Q: The target is an AraC effector-binding domain-containing protein from Pseudomonadota.

Target sequence: MNVSQLEGFEVAGFFVRTTNADEMNATNAKIGGLWERFYIEALPKLGESSKVYGLYTNYDSDVSGAYDVFACASNLSSDSLPQLISTKIESGKYLTFSAKGEMPQVVIDLWGEVWRYFDAEDCPHSRAYTTDFEFYKGHDEVEISIALK

Starting minibinder: MSEEAKRLIKELVEEIKRKVRESVKEEKASKKLLEESLEEIDVLEEVAKEVKNLDLIYNMYWFVLWKLLQKIKNN

The predicted pose of the binder on its target:
């Protein structure tokens, strides 16, 4: 895992508002349907240079509160499809975790590593809760970048 | 799209269908849920034809598989 300064950038996609508690309940979970919509409607519109992200933003509070989650991409114009929303990965300091493995389990496991890291009593970092994101680098590789204070 | 990429996608689709059929059998899910799941996989073939990045096609299908397996488990 690495700390780095990131220049912010624009993305476009679809979003839902949810909580971690809702996502643990199959009846209330929304993130699966969000990604299905993105793959069906937006993926065919991506160019070769577009990069795919999962973006977590507009937090009410911390991990226990509501937030917006986007399935989104860089270099995708909001004019490409009706109802695409442009938003931004914010400039700031980020702690980046990475893993290789089978999708989507590798992403789930990597979030577990992120939560354990920040739950440690002696954790040297605090989360800013500005924007956090997954970067889908390839079919078997993902990064999770967590904004730091 | 290259002939090699088309072959790899076809193999991926068949692998995913096999996993869905096995899960339906193991969970004793309905025949209707099986048929709907297989149809969803087939519909995505048209999406795959428009996608230029093979890694993104793989990510799409693995995500859809995971979603279908969760739905089958919760039937």
């Amino acid at each position: 895992m690495n700390v780095s300064q990131l220049e912010g950038f624009e993305v476009a996609g679809f979003f839902v508002r949810t909580t971690n508690a809702d996502e643990m309940n199959a009846t209330n979970a929304k993130i699966g349907g969000l990604w299905e919509r993105f793959y069906i409607e937006a993926l065919p519109k991506l160019g070769e240079s577009s990069k795919v992200y999962g973006l977590y933003t507009n937090y009410d509070s911390d991990v226990s509160g509501a937030y917006d989650v986007f399935a989104c991409a860089s270099n995708l114009s909001s004019d490409s499809l009706p109802q695409l929303i442009s938003t931004k990965i914010e400039s700031g300091k980020y702690l980046t975790f990475s893993a290789k493995g089978e999708m989507p389990q590798v992403v789930i496991d990597l979030w577990g590593e992120v939560w354990r890291y920040f739950d440690a009593e002696d954790c040297p970092h605090s989360r800013a809760y500005t924007t956090d994101f997954e970067f889908y680098k390839g079919h078997d590789e993902v990064e999770i970048s967590i904004a730091l204070k | 799209m290259s002939e090699e990429a088309k072959r790899l996608i076809k193999e991926l689709v068949e692998e995913i269908k096999r996993k869905v059929r096995e899960s339906v059998k193991e969970e004793k899910a309905s025949k209707k849920l099986l048929e709907e799941s297989l149809e969803e996989i087939d519909v995505l073939e048209e999406v795959a034809k428009e996608v230029k990045n093979l890694d993104l096609i793989y990510n799409m299908y693995w995500f859809v598989l995971w979603k279908l397996l969760q739905k089958i488990k919760n039937n």

A: All structures and binding effects here are computed predictions, not experimental measurements.

Q: What does Asn59Gly/Lys67Arg do to the binder?

A: On helix 3, Asn59 hydrogen-bonds to the backbone of target Gly138, and Lys67 forms a salt bridge with target Glu36. Predicted affinity falls sharply, and no reliable binding pose emerges. Glycine cannot supply that side-chain bond and may loosen the helix, but neither substitution is tested alone.

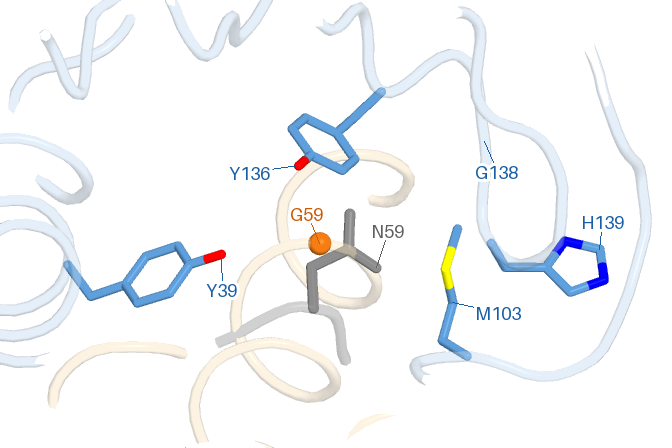
Asn59Gly (old side chain gray, new orange) with target Tyr39, Met103, Tyr136, Gly138 and His139 (blue). Dashes in these pictures mark polar contacts in a single prediction; only those that persist from model to model count as bonds in the text.

Q: How does Met60Phe fare?

A: Met60, on helix 3, rests against target Tyr39 and Leu43. Predicted affinity is lower, and the binder's placement becomes uncertain. A rigid ring may fit less well there than flexible methionine.

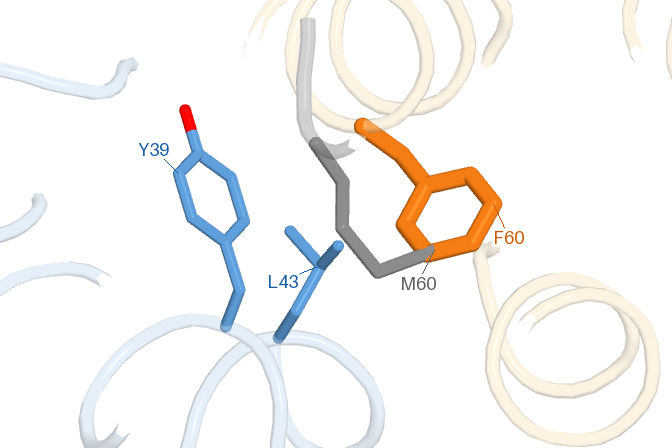
Met60Phe with target Tyr39 and Leu43.

Q: What about Val47Ile/Trp62Gly?

A: Val47 on helix 2 touches target Ile40 and Pro44, while Trp62 on helix 3 covers target Met103. The pair is computed to be strongly unfavorable, with no dependable pose. Losing the ring could matter, as could crowding by isoleucine.

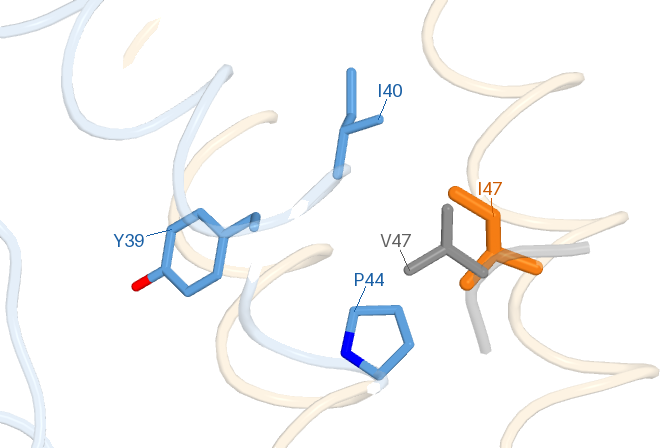
Val47Ile, overlaid on the earlier pose, with target Tyr39, Ile40 and Pro44.

Q: And Asp42Glu/Val47Ile?

A: Asp42, on helix 2, has no lasting target contact, and Val47 sits as before. Predicted affinity is far lower, and the pose is unresolved. Both variants containing Val47Ile fare badly, which casts suspicion on it without isolating it.

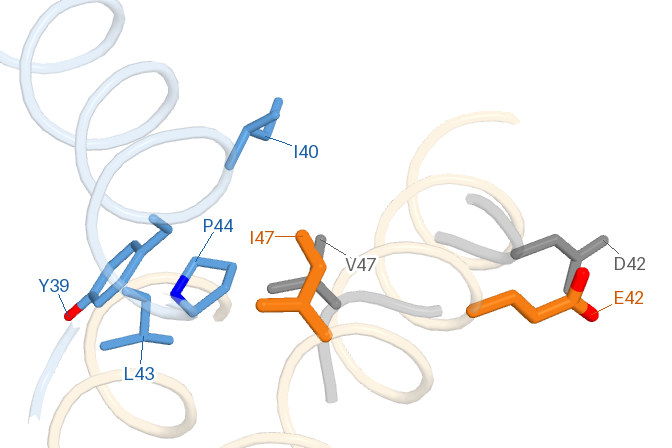
Asp42Glu/Val47Ile with target Tyr39, Ile40, Leu43 and Pro44.

Q: What happens with Leu56His?

A: Leu56, early in helix 3, nestles against target Leu43 and Val52. Predicted affinity rises, and this variant replaces the start as the baseline. Histidine keeps both contacts and hydrogen-bonds to the backbone of target Ser50, probably suiting a spot where nonpolar side chains border exposed backbone. Binder Asn53 and Asp55 gain bonds to the backbone of target Glu48 and His139, respectively, though binder Trp62 leaves target Met103.

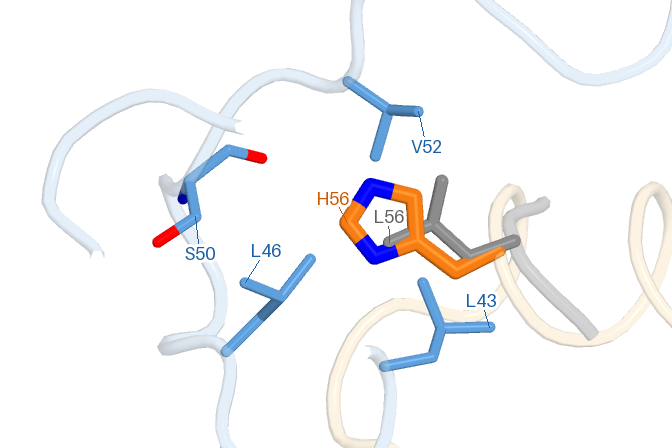
Leu56His with target Leu43, Leu46, Ser50 and Val52.

Q: How does Asn59Met compare with that baseline?

A: Asn59 now only grazes the target, around Tyr136 and Gly138. Predicted affinity is about the same, so the baseline stands. Methionine reaches target Val52 and Tyr136 while binder Lys52 loses target Glu48, possibly an even trade.

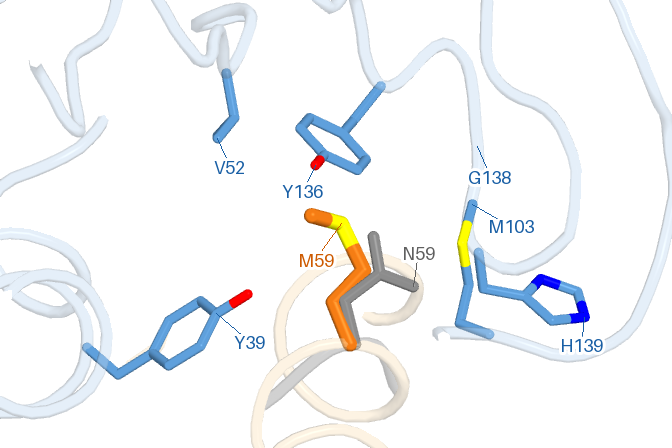
Asn59Met with target Tyr39, Val52, Met103, Tyr136, Gly138 and His139.

Q: What does Glu50Asp do?

A: Glu50, on helix 2, leans on target Pro44. Predicted affinity hardly moves, and glutamate stays. Aspartate makes the same contact, so the extra length seems unnecessary.

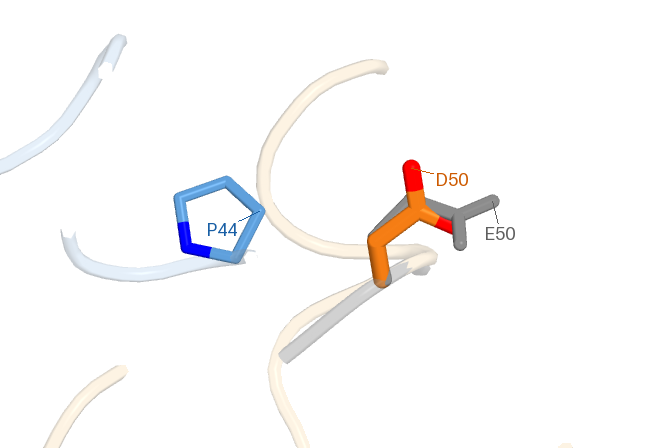
Glu50Asp with target Pro44.

Q: What about Met60Phe with binder His56 present?

A: Met60 still lies against target Tyr39 and Leu43. Predicted affinity falls steeply, leaving no trustworthy pose. A loss in both backgrounds suggests that this site needs a particular shape as well as nonpolar character.

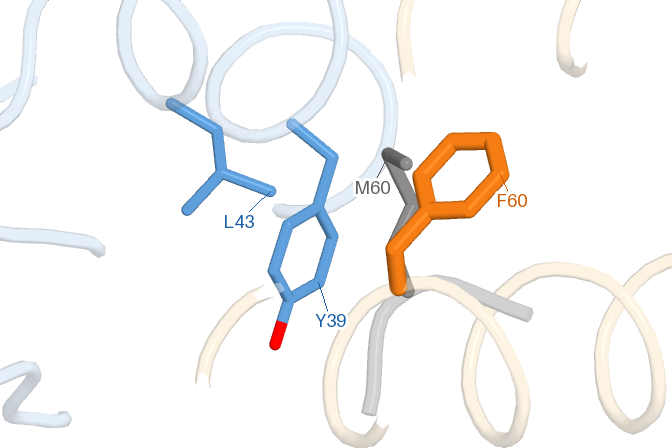
Met60Phe beside target Tyr39 and Leu43.

Q: And Val47Arg?

A: Val47 sits on target Ile40 and Pro44. The substitution is computed to be unfavorable. Arginine trades that packing for a hydrogen bond to the backbone of target Ile40, and binder Asp55 loses its bonds to target His139. The new bond apparently cannot repay those losses.

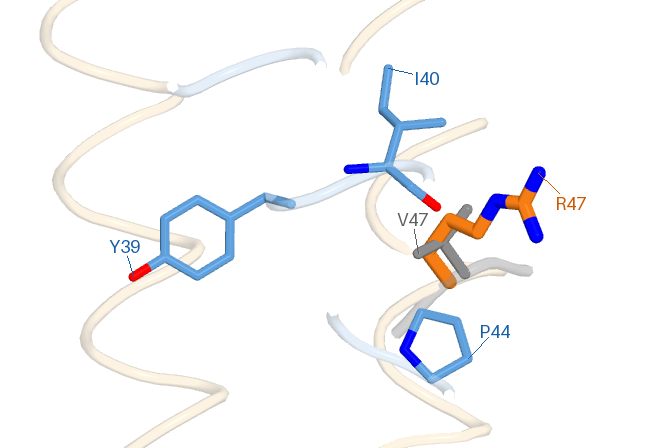
Val47Arg with target Tyr39, Ile40 and Pro44.

Q: How does Val51Glu fare?

A: Val51, in the loop before helix 3, touches target Leu43 and Pro44. Predicted affinity is much lower, and the binder cannot be placed reliably. Pressing a charge against this nonpolar patch is probably costly.

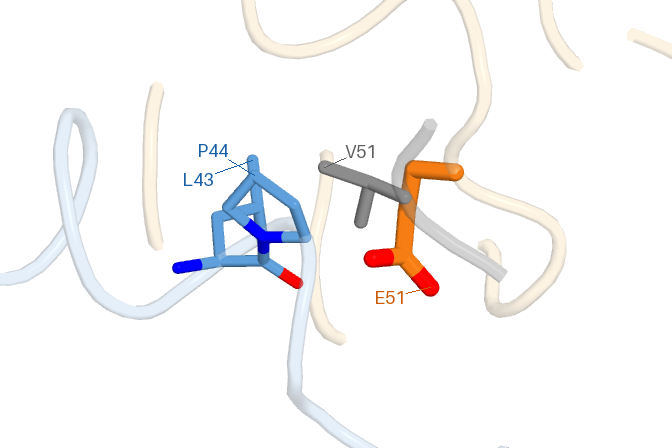
Val51Glu with target Leu43 and Pro44.

Q: What comes of Tyr58Glu/Phe63Asn?

A: On helix 3, Tyr58 meets target His139, and Phe63 lies along a target helix at Gly32, Trp35, Glu36 and Tyr39. Predicted affinity falls greatly, with no clear pose. Small, polar asparagine plausibly cannot replace the ring's broad contact, though this variant cannot separate the substitutions.

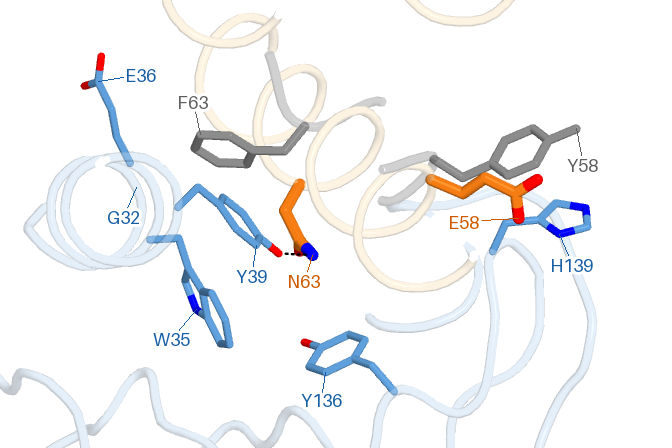
Tyr58Glu/Phe63Asn with target Gly32, Trp35, Glu36, Tyr39, Tyr136 and His139.

Q: What about Asn53Ala?

A: Asn53, in the binder's loop, hydrogen-bonds to the backbone of target Glu48. Alanine is computed to be highly unfavorable, and the pose becomes doubtful. The amide may anchor the loop to the target, help shape it, or both.

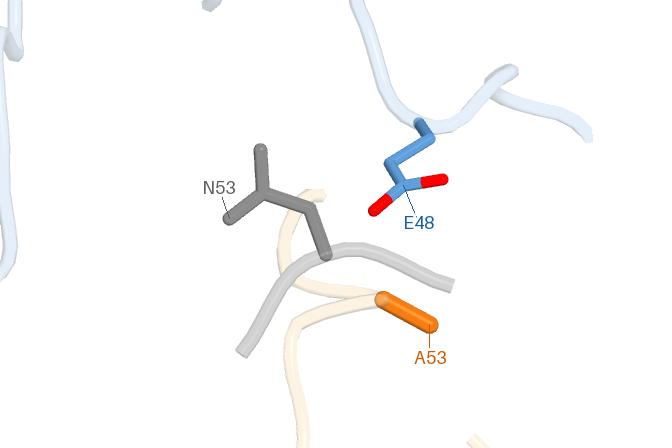
Asn53Ala, overlaid on the earlier pose, with target Glu48.

Q: And Val47Phe?

A: Val47 spans target Ile40 and Pro44. Predicted affinity is far lower. Phenylalanine keeps only Ile40, binder Glu50 and Val51 also lose target Pro44, and binder His56 loses target Val52. The ring probably pries this region apart, outweighing a new salt bridge from binder Lys19 to target Glu102.

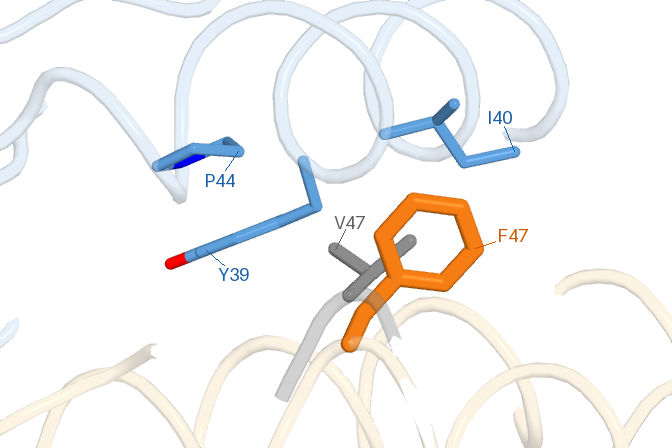
Val47Phe with target Tyr39, Ile40 and Pro44.

Q: What does Asp55Gln/Phe63Lys do?

A: Asp55, on helix 3, touches target Gly138 and hydrogen-bonds to target His139, while Phe63 covers the patch around target Trp35. Predicted affinity falls heavily, without a credible pose. Disturbed hydrogen bonds or a charge in the ring's place could each be responsible.

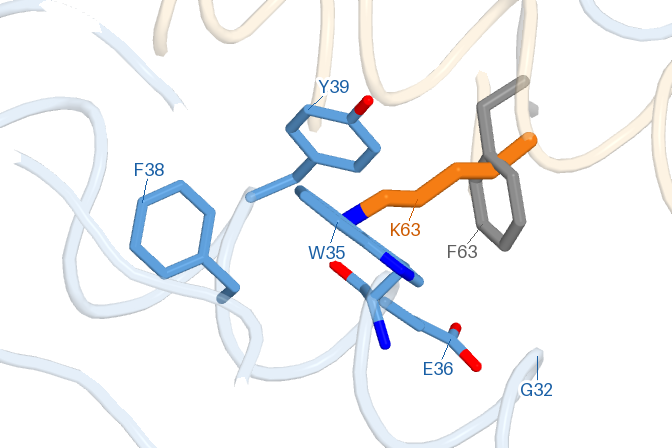
Phe63Lys, overlaid on the earlier pose, with target Gly32, Trp35, Glu36, Phe38 and Tyr39.

Q: How about Glu40Tyr/Glu50Ser?

A: On helix 2, Glu40 sits near the like charge of target Glu36, and Glu50 touches target Pro44. Predicted affinity is essentially unchanged, so neither substitution is kept. Tyrosine contacts and hydrogen-bonds to target Glu36, and serine retains target Pro44, which binder Val51 loses. The contacts do not clearly explain why easing the repulsion brings no gain.

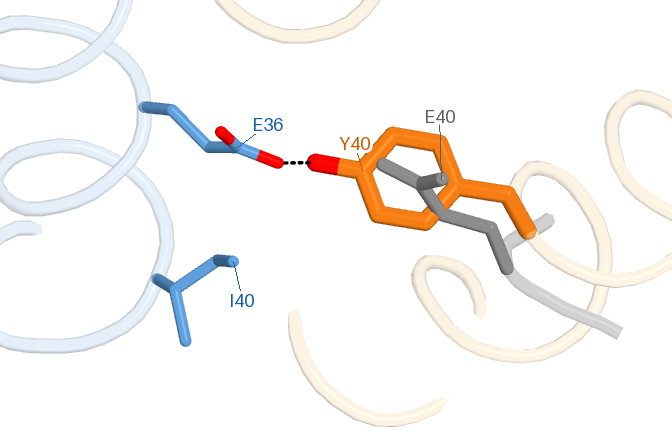
Glu40Tyr with target Glu36 and Ile40.

Q: What happens with Leu44Phe?

A: Leu44, on helix 2, has no persistent target contact in the baseline. Predicted affinity is higher, and Phe44 joins His56 in the new baseline. The ring makes no stable contact either, so the effect may be indirect. Binder Trp62 gains target Glu102 and Met103, and binder His56 gains target Leu46, but other contacts disappear, leaving the cause unclear.

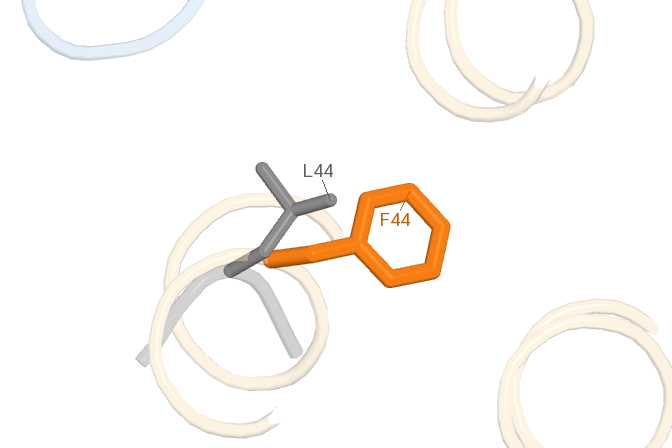
Leu44Phe, with no target residue near enough to draw.

Q: And Tyr58Glu/Tyr61Phe?

A: Both are on helix 3, where Tyr58 touches target His139 and Tyr61 has no regular target partner. Predicted affinity rises, and both substitutions enter the baseline. Glu58 still meets target His139, Phe61 has no steady contact, and binder Phe44 settles onto target Glu36 and Ile40. An acid may suit the histidine, but neither substitution can take sole credit. The result does point to Phe63Asn as the likelier problem in Tyr58Glu/Phe63Asn.

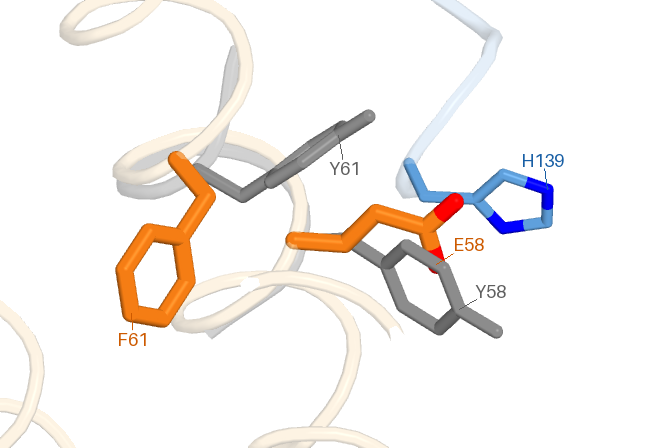
Tyr58Glu/Tyr61Phe with target His139.

Q: How does Phe44Gln/Phe63Ile compare?

A: Phe44 rests on target Glu36 and Ile40, and Phe63 on target Gly32, Trp35, Glu36 and Tyr39. The pair is computed to be very unfavorable, and the pose is indeterminate. Removing both rings probably strips much of the packing from this target helix.

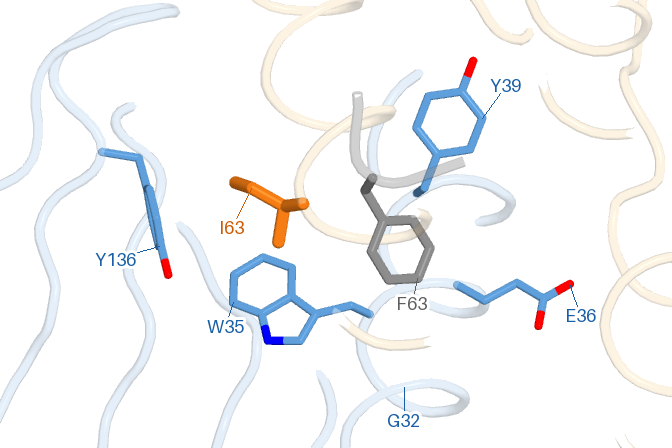
Phe63Ile with target Gly32, Trp35, Glu36, Tyr39 and Tyr136.

Q: What about Asn53Arg/Phe63Thr?

A: Asn53 touches target Glu48 and bonds to its backbone, while Phe63 occupies its patch around target Trp35. Predicted affinity is much lower, with no convincing pose. The variant probably loses both a loop anchor and aromatic packing, though their shares are unknown.

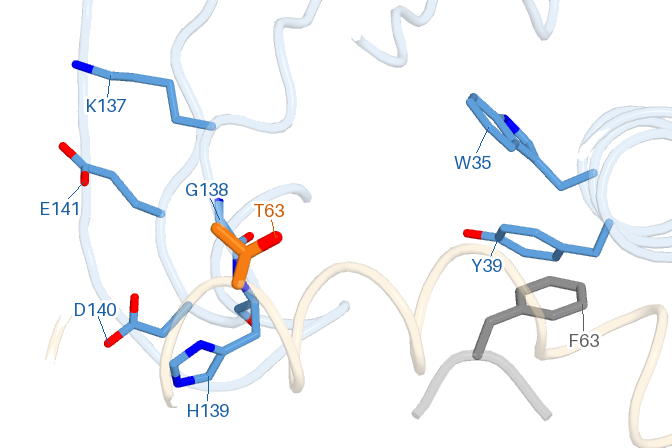
Phe63Thr, overlaid on the earlier pose, with target Trp35, Tyr39 and Lys137 through Glu141.

Q: Which design ranks highest overall?

A: The one carrying Leu44Phe/Leu56His/Tyr58Glu/Tyr61Phe. Its predicted affinity is far higher than the start's, and its interface is modelled with confidence.

Final sequence: MSEEAKRLIKELVEEIKRKVRESVKEEKASKKLLEESLEEIDVFEEVAKEVKNLDHIENMFWFVLWKLLQKIKNN

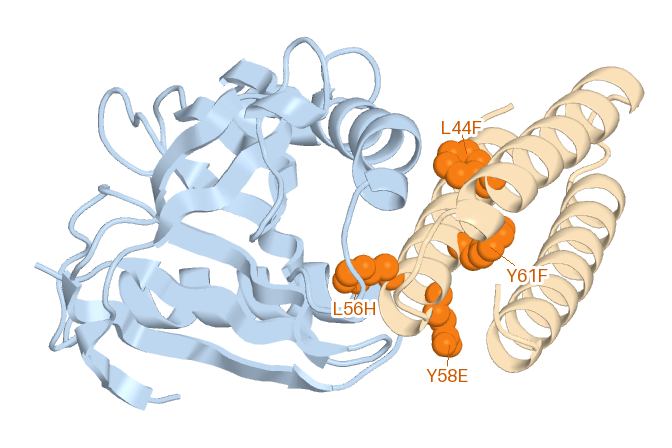
The final complex, with the target pale blue, the binder pale orange and side chains that differ from the start as orange spheres.

Q: What does this target want from a binder?

A: The predictions favor closely fitted nonpolar side chains along the target's helical surface from Gly32 to Pro44. On the binder, that means phenylalanine at 44, small valines at 47 and 51, flexible methionine at 60 and probably phenylalanine at 63, although that ring is only ever replaced alongside another substitution.

At the target's loops, they favor hydrogen bonds to backbone, from binder Asn53 to target Glu48 and from binder His56 to target Ser50. The best design also pairs binder Asp55 and Glu58 with target His139, binder Trp62 with target Met103, and binder Lys67 with target Glu36, though none is tested alone. Binder positions 40, 50 and 59 tolerate some change.

The predictions argue against bulk at binder position 47, negative charge at 51, loss of the amide at 53 and phenylalanine at 60. Less directly, they also disfavor glycine in helix 3 and nonaromatic residues at 63.